# Design review: a minibinder against a Cytophagales anti-sigma factor antagonist

The starting design is an 85-residue helical minibinder that rests its first and third helices against its target, an anti-sigma factor antagonist from Cytophagales. All structures and outcomes here are computed predictions, untested by experiment.

Target sequence: MKYAVDKKEQYVIFTLQEEKLDSPLSPVLKSELLTVHAEGYKNLVLDMSQVKYADSSGLSALLVGHRAFSEDGGIFIIASPQEHVTKLIKISMLDKVMNVADSIENAADQIFMHEIDGNKEEEEEEN

Starting binder sequence: GDDDEEQPYSLLRMSVAAHEAVIDDVRDKGLDEDAGLKRLLRAIRRIFKDYAGDKFADPLPGVLDMFKELYLYLASQVKKAQAAQ

This is the structural model for those sequences.
């Protein structure tokens, strides 16, 4: 599986460098996303700008990543999905479950807003 | 084609079943995730059989894996909400 990892201060950008996210790739992507999570990163941006096609097996890998990061109070964001992937997410109602951003910049903004909401909860407890 | 139109309907119906299974079985009936998941996956297989008789785009194992992961996420959210009450 071709990919790149760019570790920022508050999040990781995981760029999937494959054109198809389907059954051969899904187990490998699940493993890599869980590895990044196990390294202690709270927030992940999955850059899907190069992905042209996905199926239900591919979507299961996205849900694994989403659940792993969400359970630790972090956020998992799908960035820059192309038309086919966007339609698949919508018809399966996963757009109501997962976080989608139209760009890396939008994903970074969503992470920033998520961290602000978490900080407000901690401040209320201190008071 | 026609099978493209059937795929959106089938996936929507499966997603509705997953959400209903979490509400009915986990939130309201108190079933554990294992029991609720087994009921959902039987329902998914039935929907797949009823609509895949001609040309369902995705293989059944991938569909089951997707809705298993969706169910697990939704169930975790229900349990989190219940613990916060």
């Amino acid at each position: 599986m071709k990919y790149a990892v760019d570790k920022k201060e508050q999040y990781v950008i995981f760029t999937l460098q494959e054109e198809k996210l389907d059954s051969p790739l899904s187990p490998v992507l699940k493993s890599e996303l869980l590895t990044v999570h196990a390294e202690g990163y709270k927030n992940l941006v999955l850059d899907m700008s190069q992905v042209k096609y996905a199926d239900s097996s591919g979507l299961s890998a996205l849900l694994v990543g989403h659940r792993a990061f969400s359970e630790d109070g972090g956020i998992f964001i799908i960035a820059s999905p192309q038309e086919h992937v966007t339609k698949l997410i919508k018809i399966s109602m996963l757009d109501k479950v997962m976080n989608v951003a139209d760009s890396i910049e939008n994903a970074a903004d969503q992470i920033f807003m998520h961290e602000i909401d978490g900080n407000k909860e901690e401040e209320e407890e201190e008071n | 084609g026609d099978d493209d139109e059937e795929q959106p309907y089938s996936l929507l119906r499966m997603s509705v079943a997953a959400h209903e299974a979490v509400i009915d079985d986990v939130r309201d009936k108190g079933l554990d995730e294992d029991a609720g998941l087994k009921r959902l996956l039987r329902a998914i297989r039935r929907i797949f059989k009823d609509y895949a008789g001609d040309k369902f785009a995705d293989p059944l194992p991938g569909v089951l894996d997707m809705f298993k992961e969706l169910y697990l996420y939704l169930a975790s959210q229900v349990k989190k909400a219940q613990a916060a009450q």

Helix 3 supplies most of the interface. Its Met66 and Leu70 lie on a largely hydrophobic target patch that includes Leu59, Leu63, Leu94 and Val97. The binder's Asp65 and Glu69 form salt bridges with target Lys30 and Arg67, respectively, and its Tyr73 hydrogen-bonds to target His66. From helix 1, Pro8, Leu12 and Ser15 meet the target's Ile91 to Met93 stretch.

Each round makes one substitution in the reference, the best design so far, and only improvements are carried forward.

## Round 1: L74V

In this model, L74V appears to leave the binder better at binding the target. Leu74, on helix 3, only grazes target Val97, and the smaller valine does the same, so the contacts do not explain the gain. Val74 becomes part of the reference.

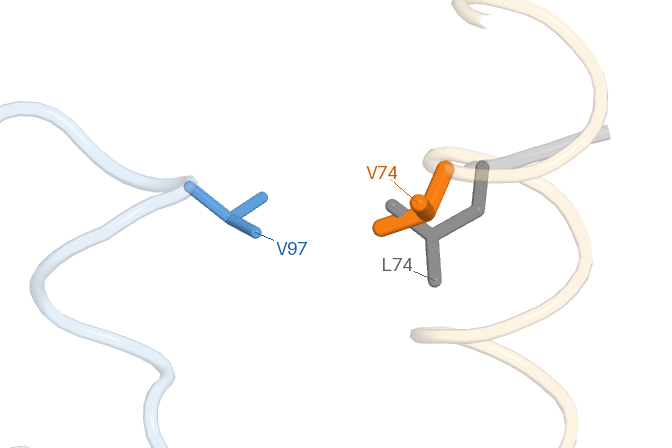
L74V beside target Val97, with the old side chain in gray, the new one in orange and the target in blue. Throughout, dashed lines are the polar contacts of just the one model drawn; the description keeps to bonds found in a majority of the models.

## Round 2: L72E

As a result of L72E, predicted affinity decreases sharply. Leu72 on helix 3 lies against target Arg67. Glutamate could in principle pair with that arginine, but the variant has no reliable placement on the target. Nonpolar contact with the arginine's long side chain may matter more here than an opposite charge.

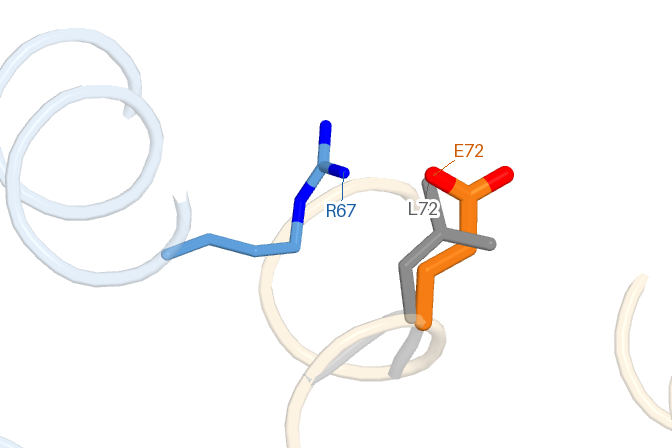
L72E overlaid on the reference pose, with target Arg67.

## Round 3: M66S

Following M66S, the binder is expected to bind much more weakly. In the reference, Met66 reaches from helix 3 in among target Ser56, Leu59, Ser60 and Ser92. How the variant sits is uncertain, but a short, polar serine probably cannot fill the space that the flexible methionine occupies.

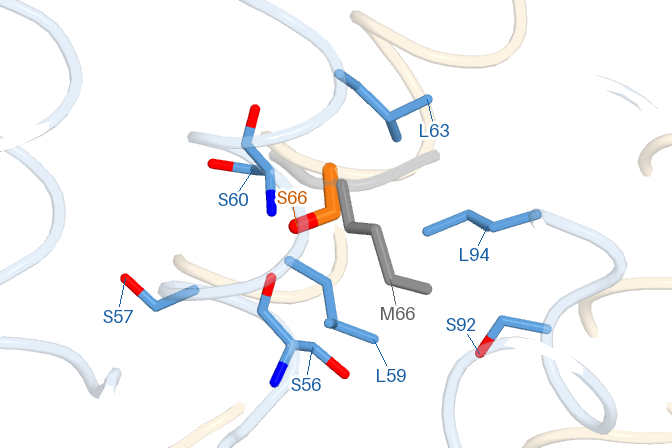
M66S overlaid on the reference pose, with target residues including Ser56, Leu59, Ser60 and Ser92.

## Round 4: Y9I

Against the reference, Y9I is predicted to make a far poorer binder. Tyr9 on helix 1 spans target Lys87, Leu88 and Ile91, whereas isoleucine reaches only Ile91. The shorter, branched side chain seems to give up useful contact along this target helix and offer nothing in exchange.

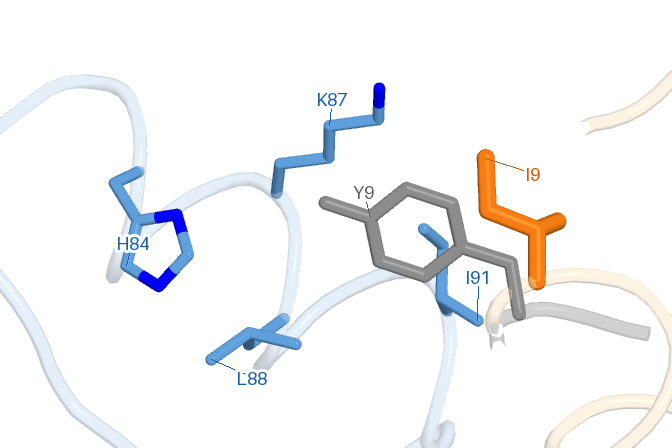
Y9I with target His84, Lys87, Leu88 and Ile91.

## Round 5: L72Q

The L72Q variant's modelled engagement with the target fades markedly. Glutamine replaces leucine's packing against target Arg67 with a hydrogen bond to it. Binder Tyr73 also loses its contact with that arginine, and binder Tyr9 leaves target Leu88. As with glutamate, a polar group appears to be a poor replacement for nonpolar surface.

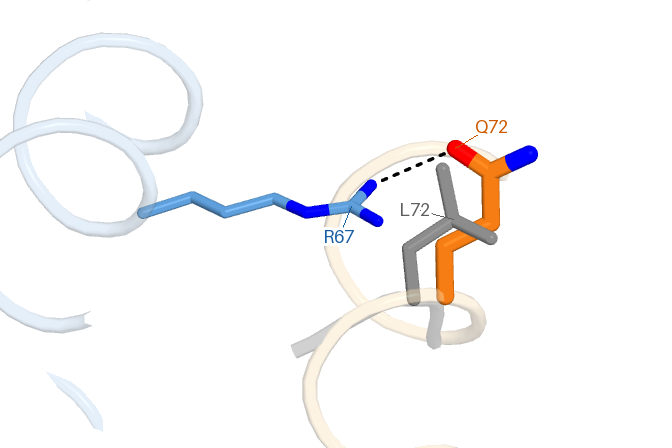
L72Q beside target Arg67.

## Round 6: E20F

The E20F variant is predicted to lose much of its affinity. Glu20 on helix 1 rests against Met93 in a target loop. Phenylalanine is ordinarily a good partner for methionine, yet no dependable bound arrangement emerges. The ring may be too bulky, or the lost charge may matter.

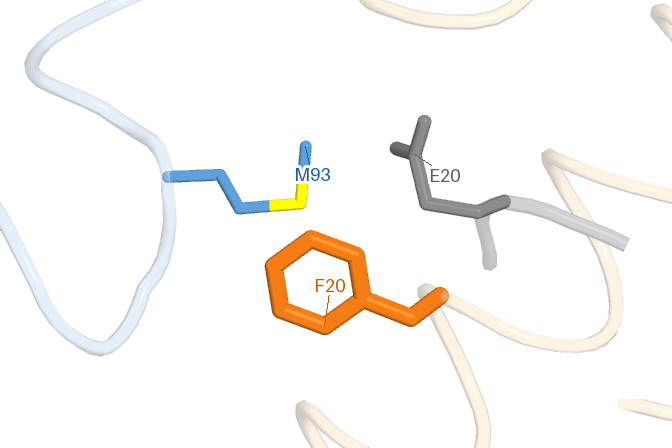
E20F beside target Met93.

## Round 7: E69K

In this model, E69K appears to leave the binder far worse at binding the target. Glu69 on helix 3 lies across target Leu63 and Val64 and forms a salt bridge with Arg67. The variant cannot be placed with confidence, plausibly because lysine turns that attraction into repulsion.

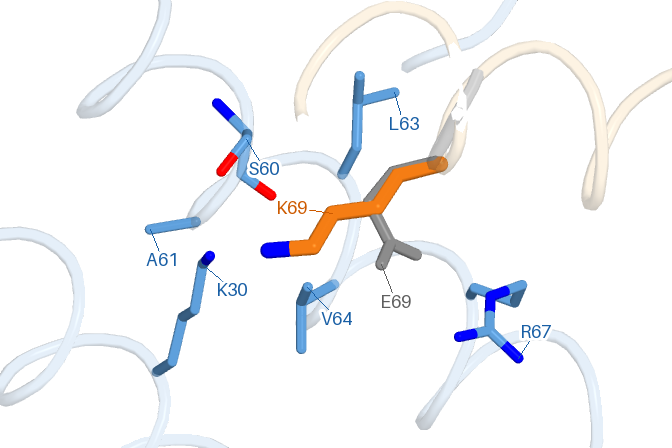
E69K overlaid on the reference pose, with target residues including Leu63, Val64 and Arg67.

## Round 8: G62N

As a result of G62N, computed affinity decreases. Gly62 on helix 3 just brushes target Ser56 and Ser57. Asparagine packs against Ser57 and hydrogen-bonds to target Ser23, but binder Asp65 stops packing against target Ser60. Making room for a side chain here may disturb the next helical turn at a cost that outweighs the new bond.

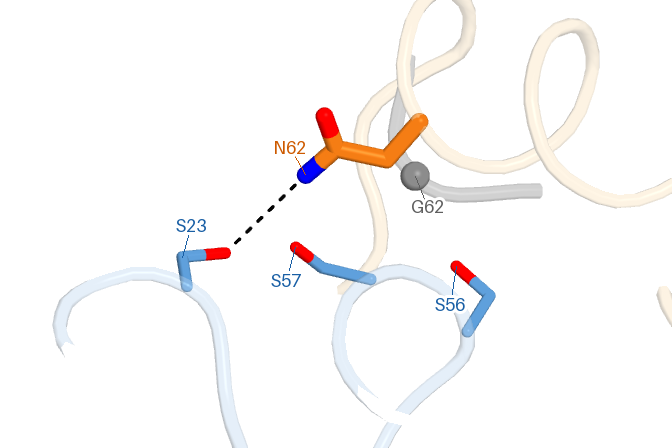
G62N with target Ser23, Ser56 and Ser57.

## Round 9: V63Y

Following V63Y, the binder is predicted to bind far more weakly. Val63 on helix 3 sits against target Ser56, while the tyrosine variant finds no convincing position on the target. A site that suits compact valine probably lacks room for a phenol ring.

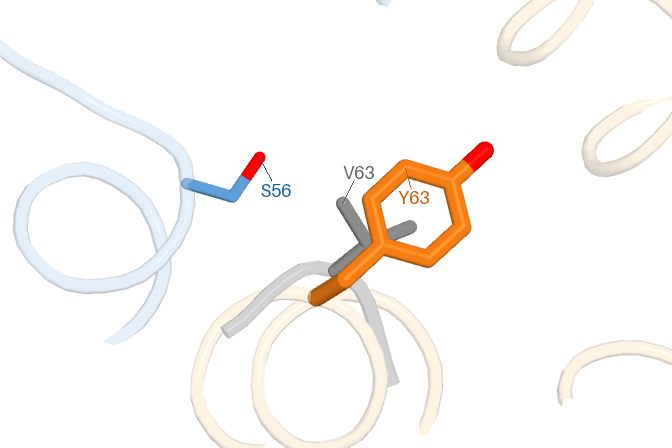
V63Y beside target Ser56.

## Round 10: E5M

Against the reference, E5M is predicted to yield a much poorer binder. Glu5, early in helix 1, has no consistent target contact. Methionine gains only a glancing touch on target His84, and farther along the helix, binder Glu20 loses target Met93. This could reflect an unfavorable shift in how helix 1 sits.

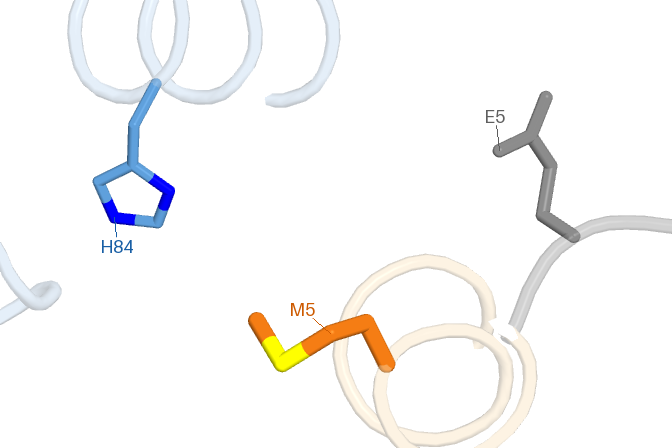
E5M near target His84, with the earlier binder overlaid on the variant's pose.

## Round 11: P8F

The P8F variant's engagement with the target is predicted to intensify. Although Pro8 meets target Ile91 in the starting design, it has no stable contact in the current reference. Phenylalanine only skims target Ser56. Elsewhere, binder Met66 gains packing against target Leu94, and binder Tyr9 loses target Leu88.

The benefit may be indirect: replacing proline restores a backbone amide that could steady helix 1, and the ring might help seat the interface. Phe8 joins Val74 in the reference.

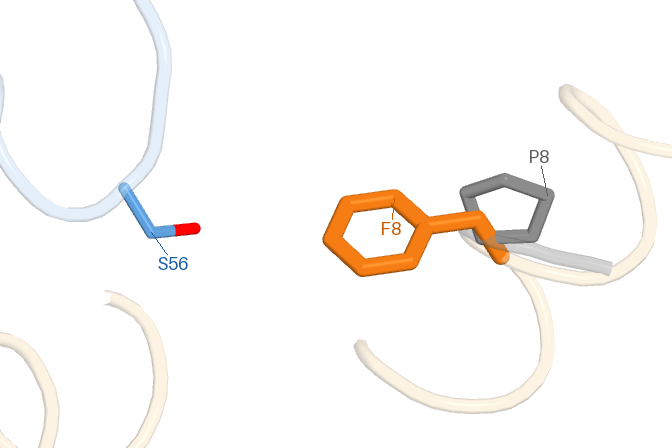
P8F beside target Ser56.

## Round 12: A21E

The A21E variant roughly keeps its predicted affinity. Neither alanine nor glutamate makes a lasting target contact from this helix 1 position, which probably explains why the added charge is tolerated. The reference retains Ala21.

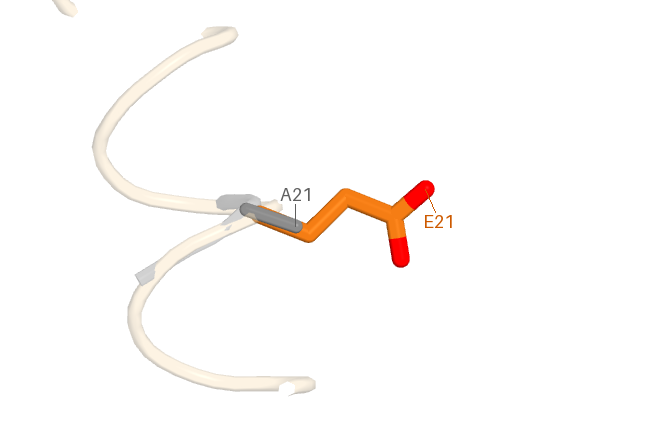
A21E, with no target residue near enough to draw.

## Round 13: D34A

In this model, D34A appears to leave the binder much worse at binding the target. Asp34 on helix 2 has no persistent target contact, yet the variant's placement becomes unreliable. The interface does not explain this, though the aspartate might support the binder's own fold.

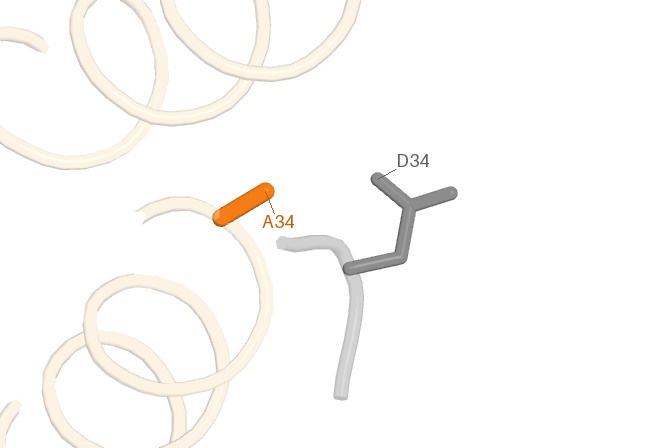
D34A overlaid on the reference pose, with no target residue near enough to draw.

## Round 14: Y9E

With Y9E, predicted affinity holds about level. Binder Tyr9 now packs against target Lys87 and Ile91. Glutamate keeps the Ile91 contact and forms a salt bridge with Lys87. Taken with Y9I, this suggests that reaching Lys87 matters more than having a ring, although the two substitutions are tested on different references. Tyr9 stays.

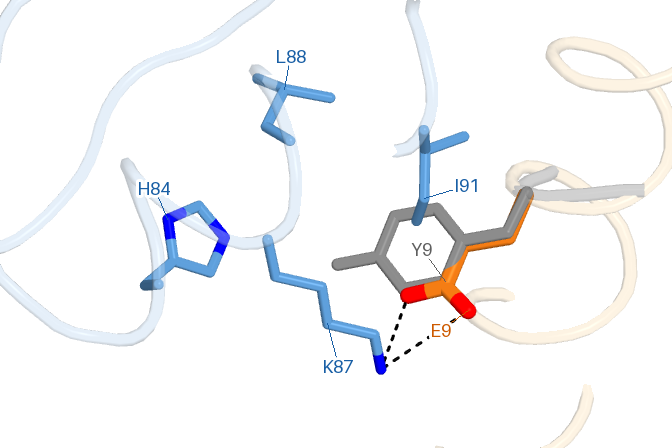
Y9E with target His84, Lys87, Leu88 and Ile91.

## Round 15: Y73W

Following Y73W, the binder is expected to bind about as strongly as before. Like Tyr73 on helix 3, tryptophan hydrogen-bonds to target His66 and lies against His66, Arg67 and Val97. It also reaches target Ser70, without evident benefit. Either hydrogen-bonding aromatic seems to serve, and the reference keeps tyrosine.

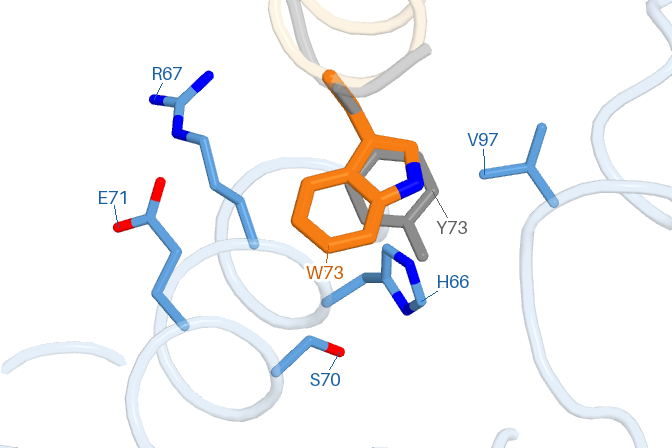
Y73W with target His66, Arg67, Ser70, Glu71 and Val97.

## Round 16: L72I

Against the reference, L72I is predicted to leave binding essentially unchanged. Isoleucine rests on target Arg67 as leucine does. Set beside the large losses with glutamate and glutamine, this points to a need for nonpolar character, with some freedom in shape. Leu72 remains in the binder.

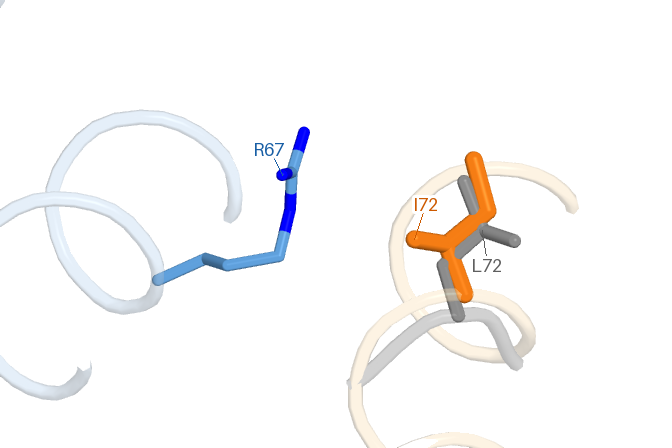
L72I beside target Arg67.

## Round 17: G62L

The L72I substitution aside, G62L makes the reference's modelled engagement with the target fade steeply. Binder Gly62 lightly touches target Ser56 and Ser57, and with leucine there the complex has no well-defined arrangement. Together with the milder loss for asparagine, this suggests a cramped, polar site that is especially unsuited to hydrophobic bulk.

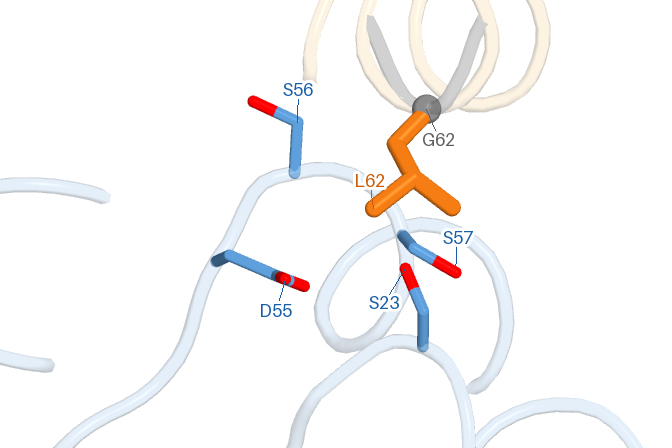
G62L overlaid on the reference pose, with target Ser23, Asp55, Ser56 and Ser57.

## Round 18: L70I

The L70I variant loses a great deal of predicted affinity. Leu70 on helix 3 contacts target Leu63 and Val97, while isoleucine keeps Leu63 and trades Val97 for Leu94. Binder Glu20 also loses target Met93, and binder Met66 loses target Ser60. Branching closer to the backbone appears to alter the fit well beyond this position, and leucine is retained.

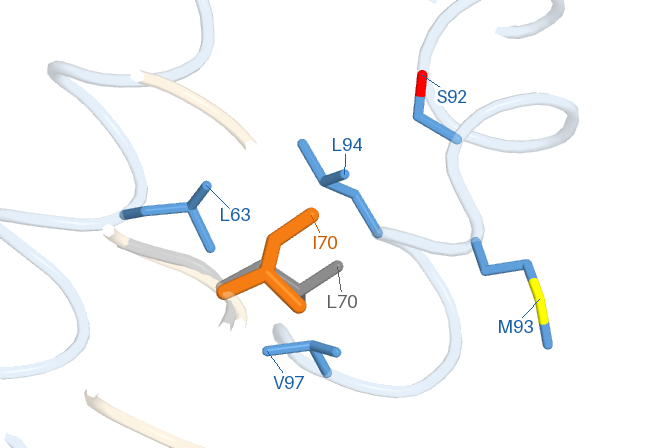
L70I with target Leu63, Ser92, Met93, Leu94 and Val97.

## The final design

The best design carries L74V and P8F. It is predicted to bind far better than the starting design, and its interface is modelled with confidence.

Final binder sequence: GDDDEEQFYSLLRMSVAAHEAVIDDVRDKGLDEDAGLKRLLRAIRRIFKDYAGDKFADPLPGVLDMFKELYLYVASQVKKAQAAQ

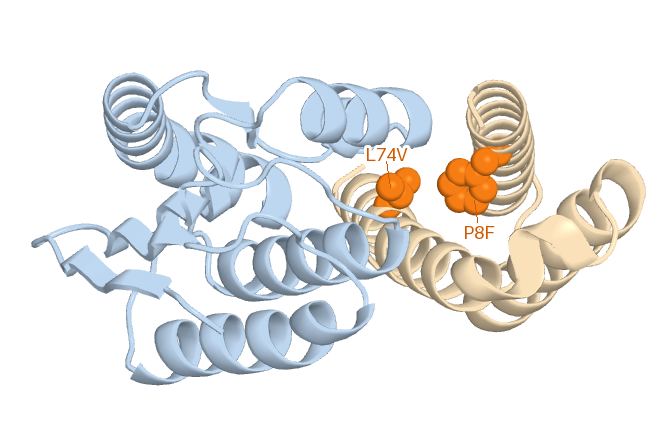
The final complex, with the target in pale blue, the binder in pale orange and the binder's substituted Phe8 and Val74 side chains as orange spheres.

## What this target wants from a binder

The predictions favor a closely fitted hydrophobic center on binder helix 3: a long nonpolar side chain such as Met66 over target Leu59 and Leu94, and leucine at 70 against target Leu63 and Val97. Around target Arg67, they favor an acid at binder position 69, an aliphatic residue at 72, and an aromatic at 73 that can hydrogen-bond to target His66. Binder Asp65 and Glu6 pair with target Lys30 and Lys87, respectively, though neither is tested by substitution.

On helix 1, the predictions favor a residue at 9 that reaches both Lys87 and Ile91 of the target, as tyrosine and glutamate do. Binder Leu12, Val16 and Glu20 cover the target's Ile91 to Met93 stretch. The binder's Phe8 and Val74 improve predicted binding with very little direct contact, so the margins of the interface deserve attention.

The predictions disfavor added bulk at binder positions 62 and 63, a small polar residue at 66, a positive charge at 69, isoleucine at 70 and polar residues at 72. They also argue for caution in replacing the binder's Glu5, Glu20 or Asp34 with nonpolar residues, since each such substitution tried is costly despite little or no contact with the target.